Designing a minibinder against a YkgJ family cysteine cluster protein

The target is a YkgJ family cysteine cluster protein from a Planctomycetota bacterium.

Target sequence: MNAPSPWFAAGLKFTCTQCGNCCTGAAGFTWLSEDEADALAAHLGLDGEAFRMRYTRLVWRDGQQKRTLIEKPGGDCVFFARGTGCTVYGQRPKQCRTWPFWGRIVASREDWHDSARECPGMNRGALHAADHIARTAADDGL

Starting binder: RSKMEREFENPADQRIDQIFRALLYILLQLGDEADDAGDAARAKIYEDAKLEVNELYNEFQAQ

Folding the sequences together gives this model.
Amino acid sequence: MNAPSPWFAAGLKFTCTQCGNCCTGAAGFTWLSEDEADALAAHLGLDGEAFRMRYTRLVWRDGQQKRTLIEKPGGDCVFFARGTGCTVYGQRPKQCRTWPFWGRIVASREDWHDSARECPGMNRGALHAADHIARTAADDGL
Amino acid sequence: RSKMEREFENPADQRIDQIFRALLYILLQLGDEADDAGDAARAKIYEDAKLEVNELYNEFQAQ
């Protein structure tokens, strides 16, 4: 049985310009799996429990407990620093690594265009194939 | 990196949310300073306070 072709069947262009927009601004959630928390702790040279207690909090959401990074008071990610950007770039959680190919952003042409207003790397750079986009969106970390 | 942005119904809720974020960030910084000084008892105090603040934050967000 053939699935319908997605609206992005020809692929979508994207390259990260490291503009910082996704790490700053409005308050939000940056979800972590427990494996991702362990990887960040190891990268920072911290015990896994110390990392969790210090840099994360548990939130009841959608009928389950989920782990998120804490934020600076203005809403910036705790790991964002002016002049540097993301200080843990190589160990970014899946949610951050998969942007902009999230299920909700590629759900429609309109959703893609809305996000592109705030991300200068969308519609630029390398062409990402539709099957890659679909696989990424199915496991985006959200 | 992008976040799942939160929306607020009114400015008062936006302000209260900012206060909770500030409290958690301050407790992170105090915990770091305690760890740097080798003061595990003080670090524990800040970690316990953070858990209590987070419980209130979750209650606020559930409203």

All structures and outcomes here are computed, and none has been measured by experiment.

1. The first variant has methionine in place of the binder's Arg21, which lies in helix 1, against the target's Ala27, Glu71 and Pro73, and hydrogen-bonds to the Pro73 backbone. Computed binding goes down, so the starting design is kept. Methionine rests on the target's Arg57 instead, while the binder's Asn58 and Gln61 lose their hydrogen bonds to that arginine. The new packing apparently does not repay the lost polar contacts.

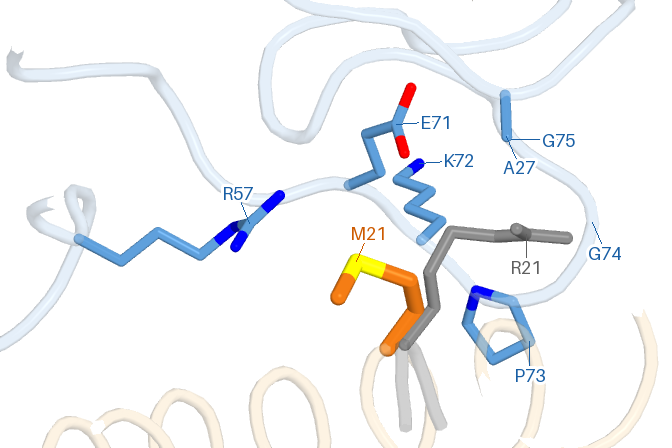
Methionine in place of binder Arg21, near target Arg57, Glu71 and Pro73, with the old side chain gray, the new one orange and the target blue. Throughout, dashed lines are the polar contacts of just the one model drawn; the text goes by what most predictions agree on, which may be fewer bonds.

2. Glutamine replaces binder Arg1, Arg6 and Tyr25, and asparagine replaces Leu51. On the target, Arg1 bonds to the Cys22 and Cys23 backbone, Arg6 pairs with Glu71, Tyr25 covers Lys72, Pro73 and Val78, and Leu51 touches Met53. The changes are predicted to destabilize the complex greatly and are dropped. Gln1 only grazes the target, Gln6 forms no salt bridge and Gln25 misses Val78, so the cost may be shared.

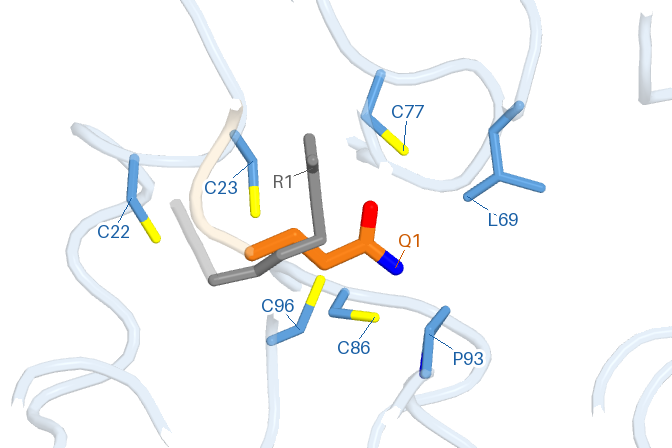
Glutamine in place of binder Arg1, with target Cys22, Cys23 and Cys96.

3. This variant has isoleucine in place of binder Met4, tyrosine in place of Arg6, glutamate in place of Asp35 and phenylalanine in place of Asn58. Met4 touches the target's Phe29, Trp31 and Leu142; Arg6 pairs with its Glu71 but sits near its like-charged Arg57; Asp35 pairs with its Arg54; and Asn58 hydrogen-bonds to its Arg57 and Leu58. Computed binding goes up, making this the best design so far. Ile4 reaches the target's Trp102, Tyr6 lies along Ala27 to Phe29, Glu35 keeps the salt bridge, and Phe58 covers Leu58, Val59, Trp60 and Gln65. More nonpolar packing and less charge repulsion are plausible reasons, though no single change can be credited.

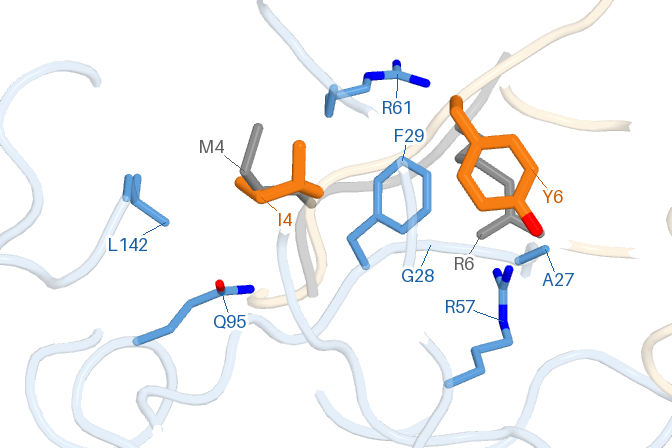
Isoleucine in place of binder Met4 and tyrosine in place of Arg6, with target Ala27, Phe29, Arg57 and Leu142.

4. Threonine replaces binder Ser2, tyrosine Glu5, glutamate Leu28 and tryptophan Asn54. Ser2 nestles against the target's Cys22, Trp99 and Trp102, and Leu28 against its Arg54 and Tyr55, while the other two make only glancing contact. Computed binding falls steeply, and the variant is discarded. No reliable arrangement of the complex emerges. Crowding, or a charge where leucine was packed, might be responsible.

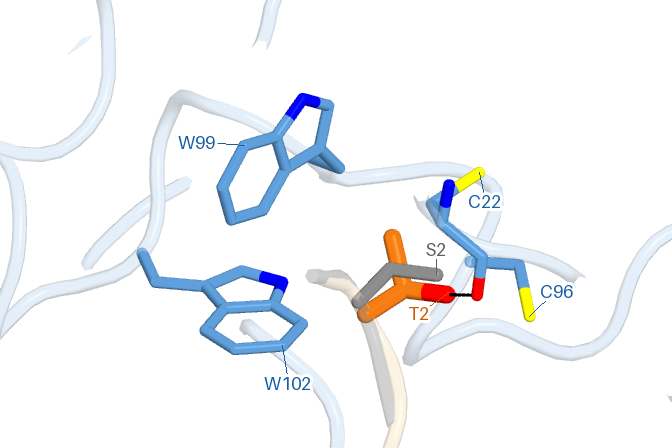
Threonine in place of binder Ser2, with target Cys22, Trp99 and Trp102.

5. Next come valine in place of binder Arg1, proline in place of Tyr25, alanine in place of Lys50 and isoleucine in place of Leu51. Arg1 now bonds to the target backbone at Thr24 and Ala26, Tyr25 covers the Pro73 loop, Lys50 bonds to the backbone at Met53 and Arg54, and Leu51 touches Met53. A large destabilization is predicted, and nothing is kept. The binder's position becomes uncertain. Proline is a natural suspect, since it removes the ring and interrupts the hydrogen bonding of helix 1.

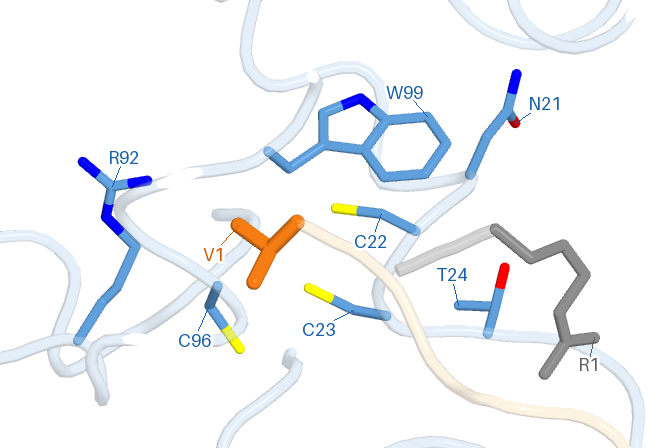
Valine in place of binder Arg1, superimposed on the earlier design's pose, with target Cys22, Cys23 and Thr24.

6. In the binder's helix 2, valine replaces both Glu47 and Phe58, and glutamate replaces Lys50. The old residues at 47 and 50 contact the target's Met53, and Phe58 covers its strand around Val59. Computed binding drops sharply, so the changes are set aside. With no dependable model of the complex, the cause is unclear, but valine is short and suits helices poorly.

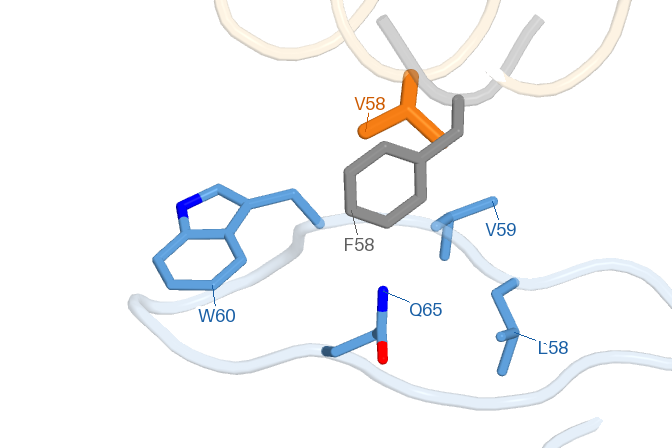
Valine in place of binder Phe58, with target Leu58, Val59, Trp60 and Gln65.

7. The only change is leucine in place of binder Arg1, whose contacts run along the target loop from Thr24 to Ala26. Computed binding holds about level, and arginine stays. Leucine settles against the target's Asn21, Cys22, Trp99, Glu118 and Cys119, while binder Ser2 loses its hydrogen bond to Cys22. The chain end seems able to trade one resting place for another.

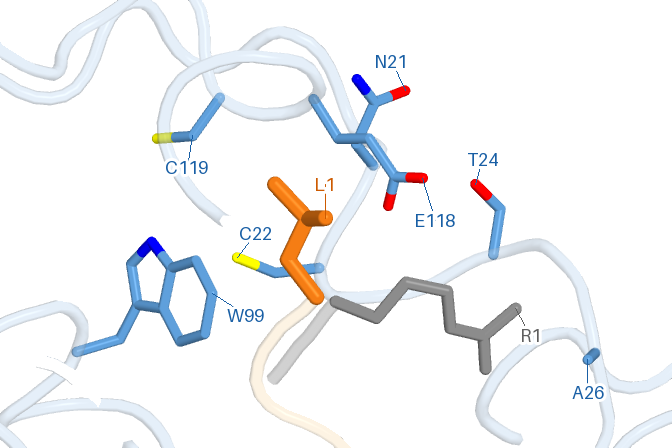
Leucine in place of binder Arg1, with target Asn21, Cys22, Trp99 and Glu118.

8. Tyrosine replaces binder Lys3, asparagine Tyr6, glutamate Arg21 and valine Phe58. Lys3 pairs with the target's Glu71 and bonds to its Ala26 and Gly75 backbone, Arg21 also touches Glu71, and the two rings cover the target around Phe29 and Val59. The set is predicted to destabilize the complex severely and is dropped. No trustworthy placement is found. Removing positive charge near the target's Glu71 while adding negative charge could hurt, as could losing the rings.

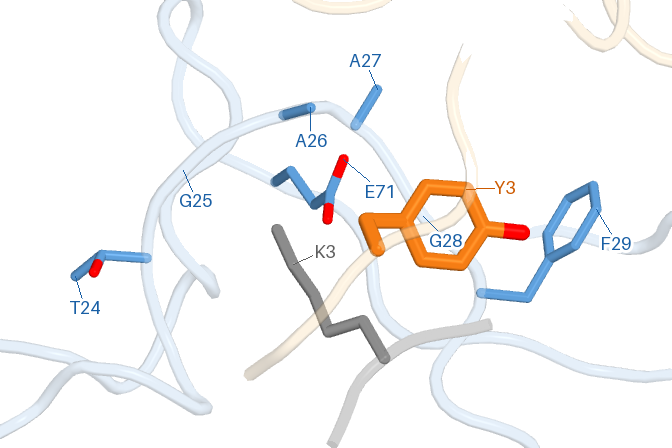
Tyrosine in place of binder Lys3, superimposed on the earlier design's pose, with target Ala26, Gly28 and Glu71.

9. This variant has phenylalanine in place of binder Ile4 and Gln18, glutamine in place of Leu28 and glutamate in place of Tyr57. On the target, Ile4 touches Phe29, Trp102 and Leu142, Leu28 touches Arg54 and Tyr55, and Tyr57 lies on Arg57; Gln18 has no lasting contact. Computed binding goes far down, and none is retained. The binder finds no convincing seat, perhaps because several packed side chains change size or polarity at once.

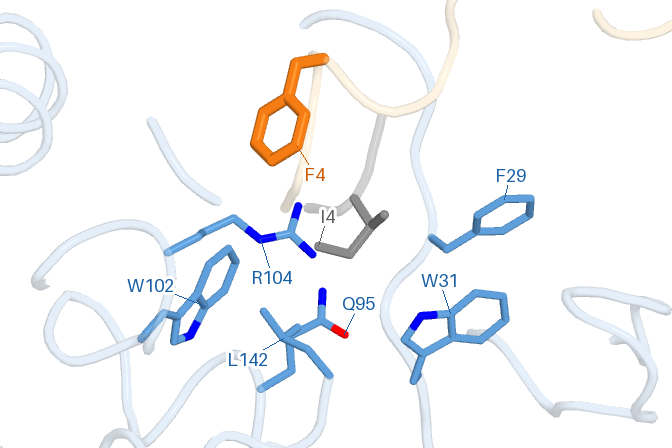
Phenylalanine in place of binder Ile4, superimposed on the earlier design's pose, with target Phe29, Trp102 and Leu142.

10. Tryptophan replaces binder Leu28, glutamine Glu47 and leucine Gln61. The old residues meet the target at Arg54 and Tyr55, at Met53 and at Arg57, respectively. The prediction is a much less stable complex, so the best design so far stands. The new contacts cannot be modelled reliably, but tryptophan may be too large for the space leucine fills.

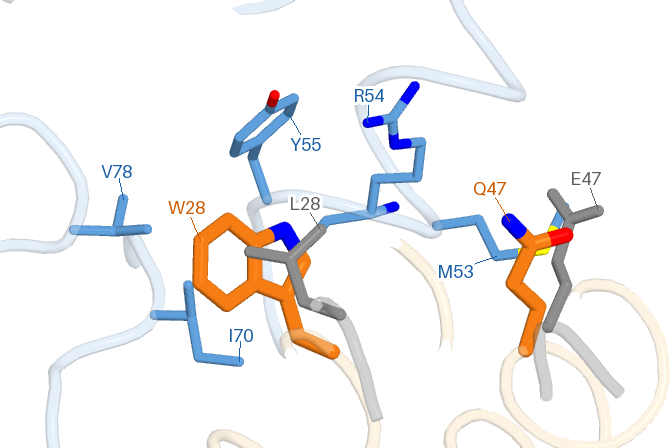
Tryptophan in place of binder Leu28 and glutamine in place of Glu47, with target Met53, Arg54 and Tyr55.

11. Here phenylalanine stands in place of binder Lys50, which hydrogen-bonds to the target backbone at Met53 and Arg54, at the end of a helix. This change alone sends computed binding sharply down and is rejected. No well-defined complex results. A rigid ring probably fits poorly where a flexible polar chain meets exposed backbone.

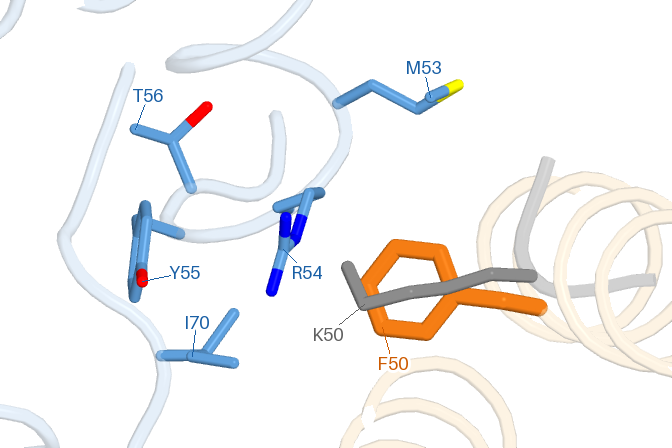
Phenylalanine in place of binder Lys50, with target Met53, Arg54 and Thr56.

12. Leucine replaces binder Glu5, arginine Glu35 and asparagine Phe58. Glu5 brushes the target's Ala26 loop, Glu35 pairs with its Arg54, and Phe58 covers its Leu58 to Trp60 and Gln65. The variant is predicted to destabilize the complex strongly and is not kept. Leu5 touches the target's Ala26, but Arg35 puts like charge beside Arg54, and Asn58 reaches neither Trp60 nor Gln65. Repulsion and lost packing probably both contribute.

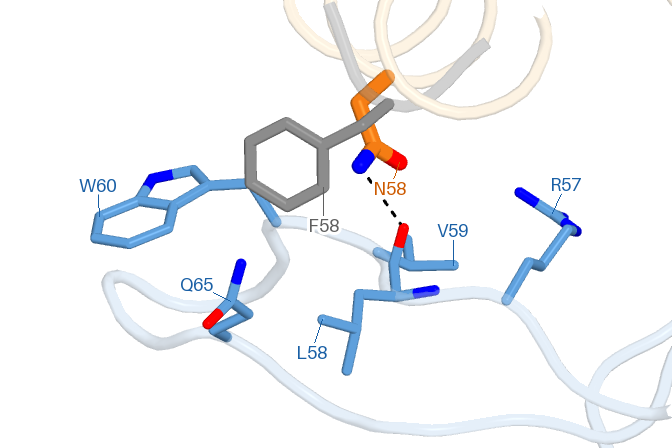
Asparagine in place of binder Phe58, with target Leu58, Val59, Trp60 and Gln65.

13. The changes are glycine in place of binder Ser2, methionine in place of Arg21 and serine in place of Gln61. Ser2 touches the target's Cys22, Trp99 and Trp102, Arg21 its Glu71 and Pro73, and Gln61 its Arg57. Together they are predicted to stabilize the complex, and all are carried forward. Gly2 keeps only a backbone bond to the target's Gln95, Met21 rests on Arg57, and Ser61 touches Val59 and bonds to the Trp60 backbone. Binder Tyr57 also reaches Val59, suggesting a closer fit along that strand. Met21 was unfavorable alone in variant 1, so either its surroundings matter or the other changes outweigh it.

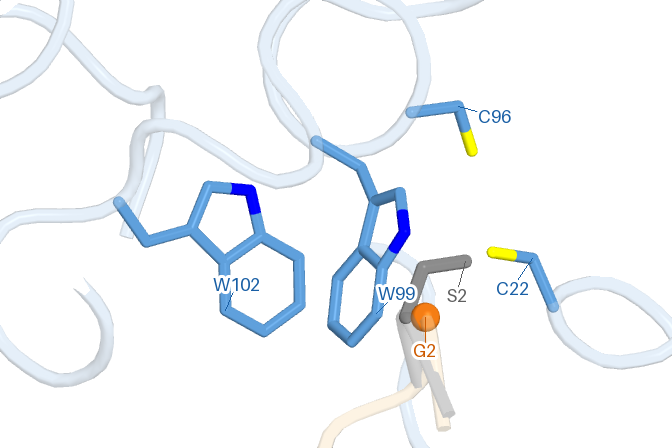
Glycine in place of binder Ser2, with target Cys22, Trp99 and Trp102.

14. Isoleucine is tried in place of binder Gly31, a helix 1 residue with no lasting target contact. Computed binding rises, and this becomes the best design so far. Ile31 packs against the target's Met53 and Arg54, and binder Leu24 now reaches the target's Ile70. Binder Glu47 gains a salt bridge to Arg54 as Asp32 loses one. The side chain probably fills an empty space, and replacing glycine may also steady the helix.

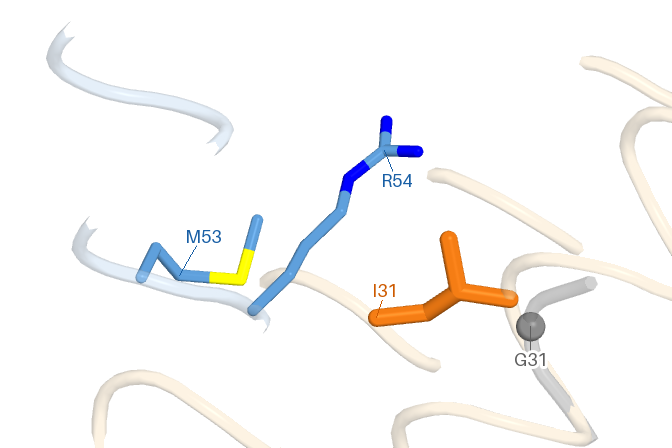
Isoleucine in place of binder Gly31, with target Met53 and Arg54.

15. Methionine replaces binder Leu24 and Glu47, and leucine replaces Phe58. Leu24 touches the target's Ile70, Glu47 its Met53 and Arg54, and Phe58 its strand around Val59. Predicted stability is essentially unchanged, so the changes are not adopted. Met24 turns to the target's Arg57, Met47 stays on Met53, and binder Asp32 resumes pairing with Arg54. Leucine at 58 reaches the same residues as phenylalanine, which suggests that a ring is not essential there.

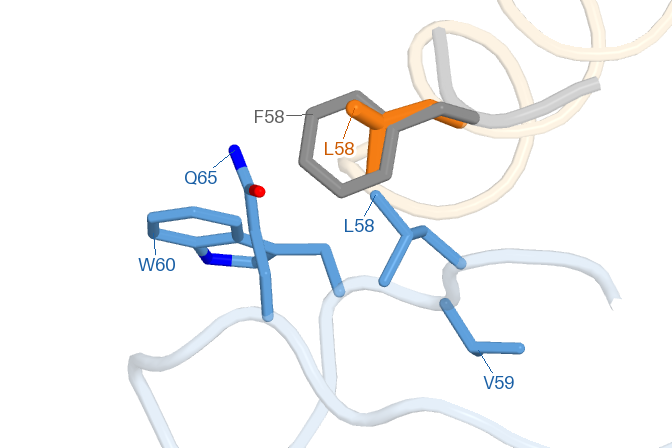
Leucine in place of binder Phe58, with target Leu58, Val59, Trp60 and Gln65.

16. This variant has lysine in place of binder Arg1, isoleucine in place of Asp32, glutamate in place of Lys50 and histidine in place of Leu51. Arg1 and Asp32 now only graze the target, Lys50 bonds to its Met53 and Arg54 backbone, and Leu51 touches Met53. Computed binding scarcely moves, and the best design so far remains. Lys1 pairs with the target's Glu118, Ile32 skims Tyr55, and His51 stays on Met53. Glu50 packs on Met53 and Arg54 without the hydrogen bonds, so lysine is dispensable in this combination.

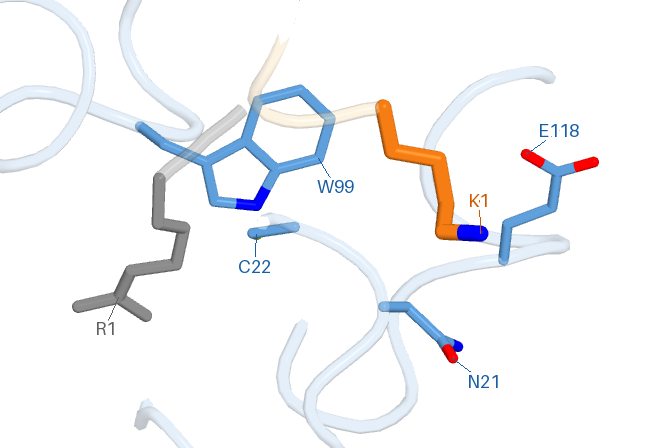
Lysine in place of binder Arg1, with the old binder superimposed on the new pose, beside target Cys22, Trp99 and Glu118.

17. Alanine replaces binder Leu28, serine Glu47, methionine Tyr57 and isoleucine Phe58. On the target, Leu28 touches Arg54, Tyr55 and Ile70, Glu47 touches Met53 and Arg54, Tyr57 touches Arg57 and Val59, and Phe58 spans Leu58 to Trp60 and Gln65. Computed binding goes down, and the variant is dropped. In the same order, the new residues keep only the target's Arg54, Met53, Arg57 and Leu58. Thinner packing is the likely cost.

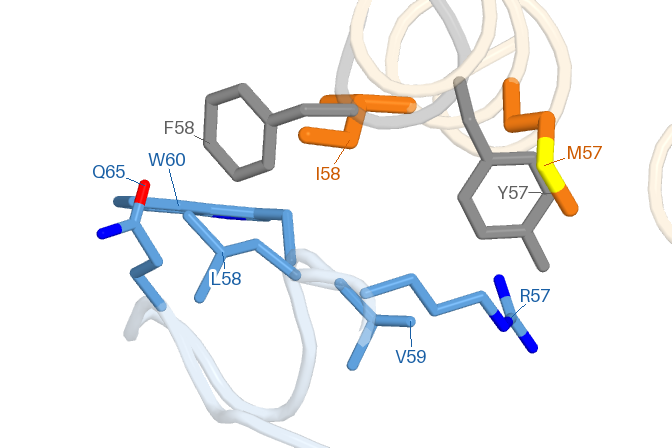
Isoleucine in place of binder Phe58 and methionine in place of Tyr57, with target Arg57, Leu58, Val59 and Trp60.

18. Tryptophan replaces binder Ile4, valine Ile31 and isoleucine Lys50. Ile4 shares backbone bonding with the target's Phe29 and touches its Trp102 and Leu142, while the other two contact its Met53 and Arg54. The complex is predicted to be greatly destabilized, and none is kept. Trp4 reaches the target's Arg104 but loses Trp102 and the backbone pairing, Val31 misses Met53, and Ile50 makes no hydrogen bonds. The large ring may push the binder's loop out of position.

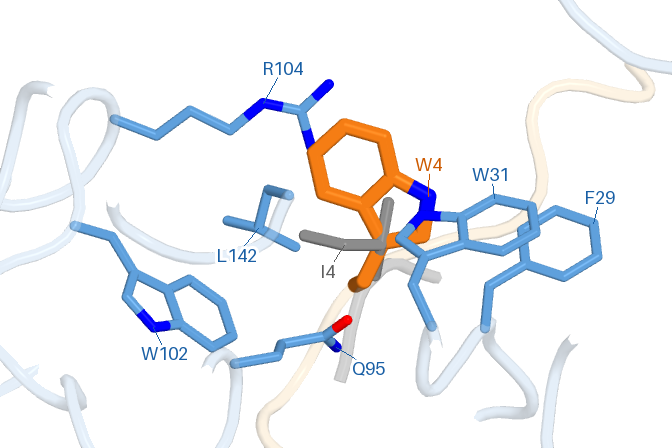
Tryptophan in place of binder Ile4, with target Phe29, Trp102, Arg104 and Leu142.

19. The single change is asparagine in place of binder Tyr6, which lies along the target's Ala27, Gly28 and Phe29 and now hydrogen-bonds to its Arg57. It is predicted to destabilize the complex, so tyrosine stays. Asparagine keeps the backbone bond to Ala27 and the contact with Phe29, but loses the remaining packing and the bond to Arg57. Tyrosine's breadth and reach both appear useful.

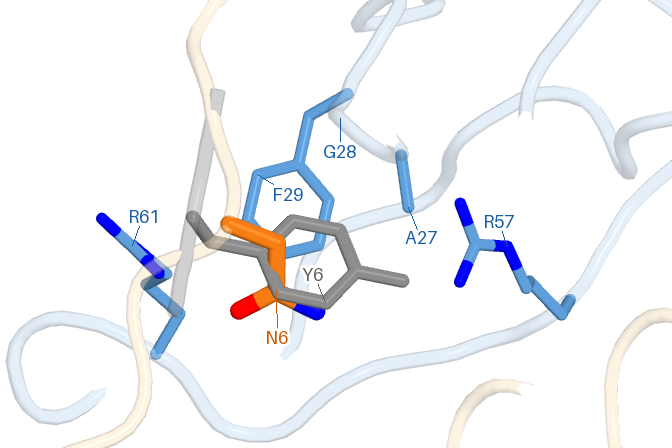
Asparagine in place of binder Tyr6, with target Ala27, Gly28, Phe29 and Arg57.

The best design overall is variant 14, which also carries the changes of variants 3 and 13. Its interface is modelled with confidence, and its predicted binding is far better than that of the starting design.

Final binder: RGKIEYEFENPADQRIDQIFMALLYILLQLIDEAEDAGDAARAKIYEDAKLEVNELYFEFSAQ

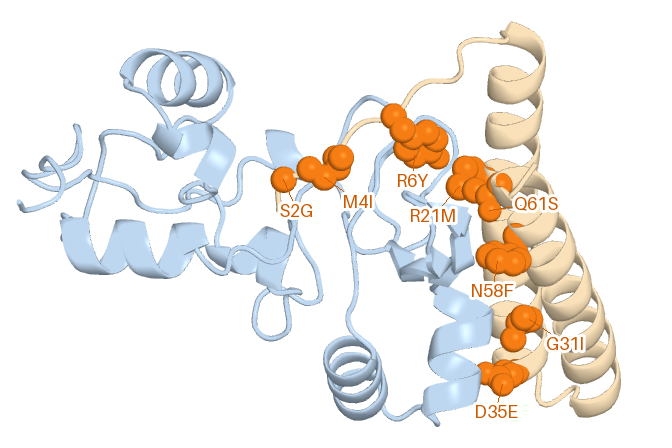
The whole final complex, with the target pale blue, the binder pale orange and the side chains that differ from the start as orange spheres.

In the binder's opening loop, the predictions favor Lys3 beside the target's Glu71, a medium nonpolar residue at position 4 against its Trp102 and Leu142, and tyrosine at 6 along its Ala27 to Phe29. Position 1 tolerates leucine as well as arginine.

In helix 1, they favor Tyr25 over the target's Pro73, Leu28 and Ile31 against its Met53 to Tyr55, and an acid at 35 facing its Arg54. In helix 2, they favor a flexible polar residue at 50, Tyr57 against the target's Arg57, and phenylalanine or leucine at 58, with Ser61, along its Val59 and Trp60.

The predictions disfavor glycine at binder position 31, asparagine at 6 and phenylalanine at 50, the clearest lessons because each rests on a single change. Combined changes also warn, less firmly, against large rings at 4 or 28, proline at 25, positive charge at 35, and valine, isoleucine or asparagine at 58.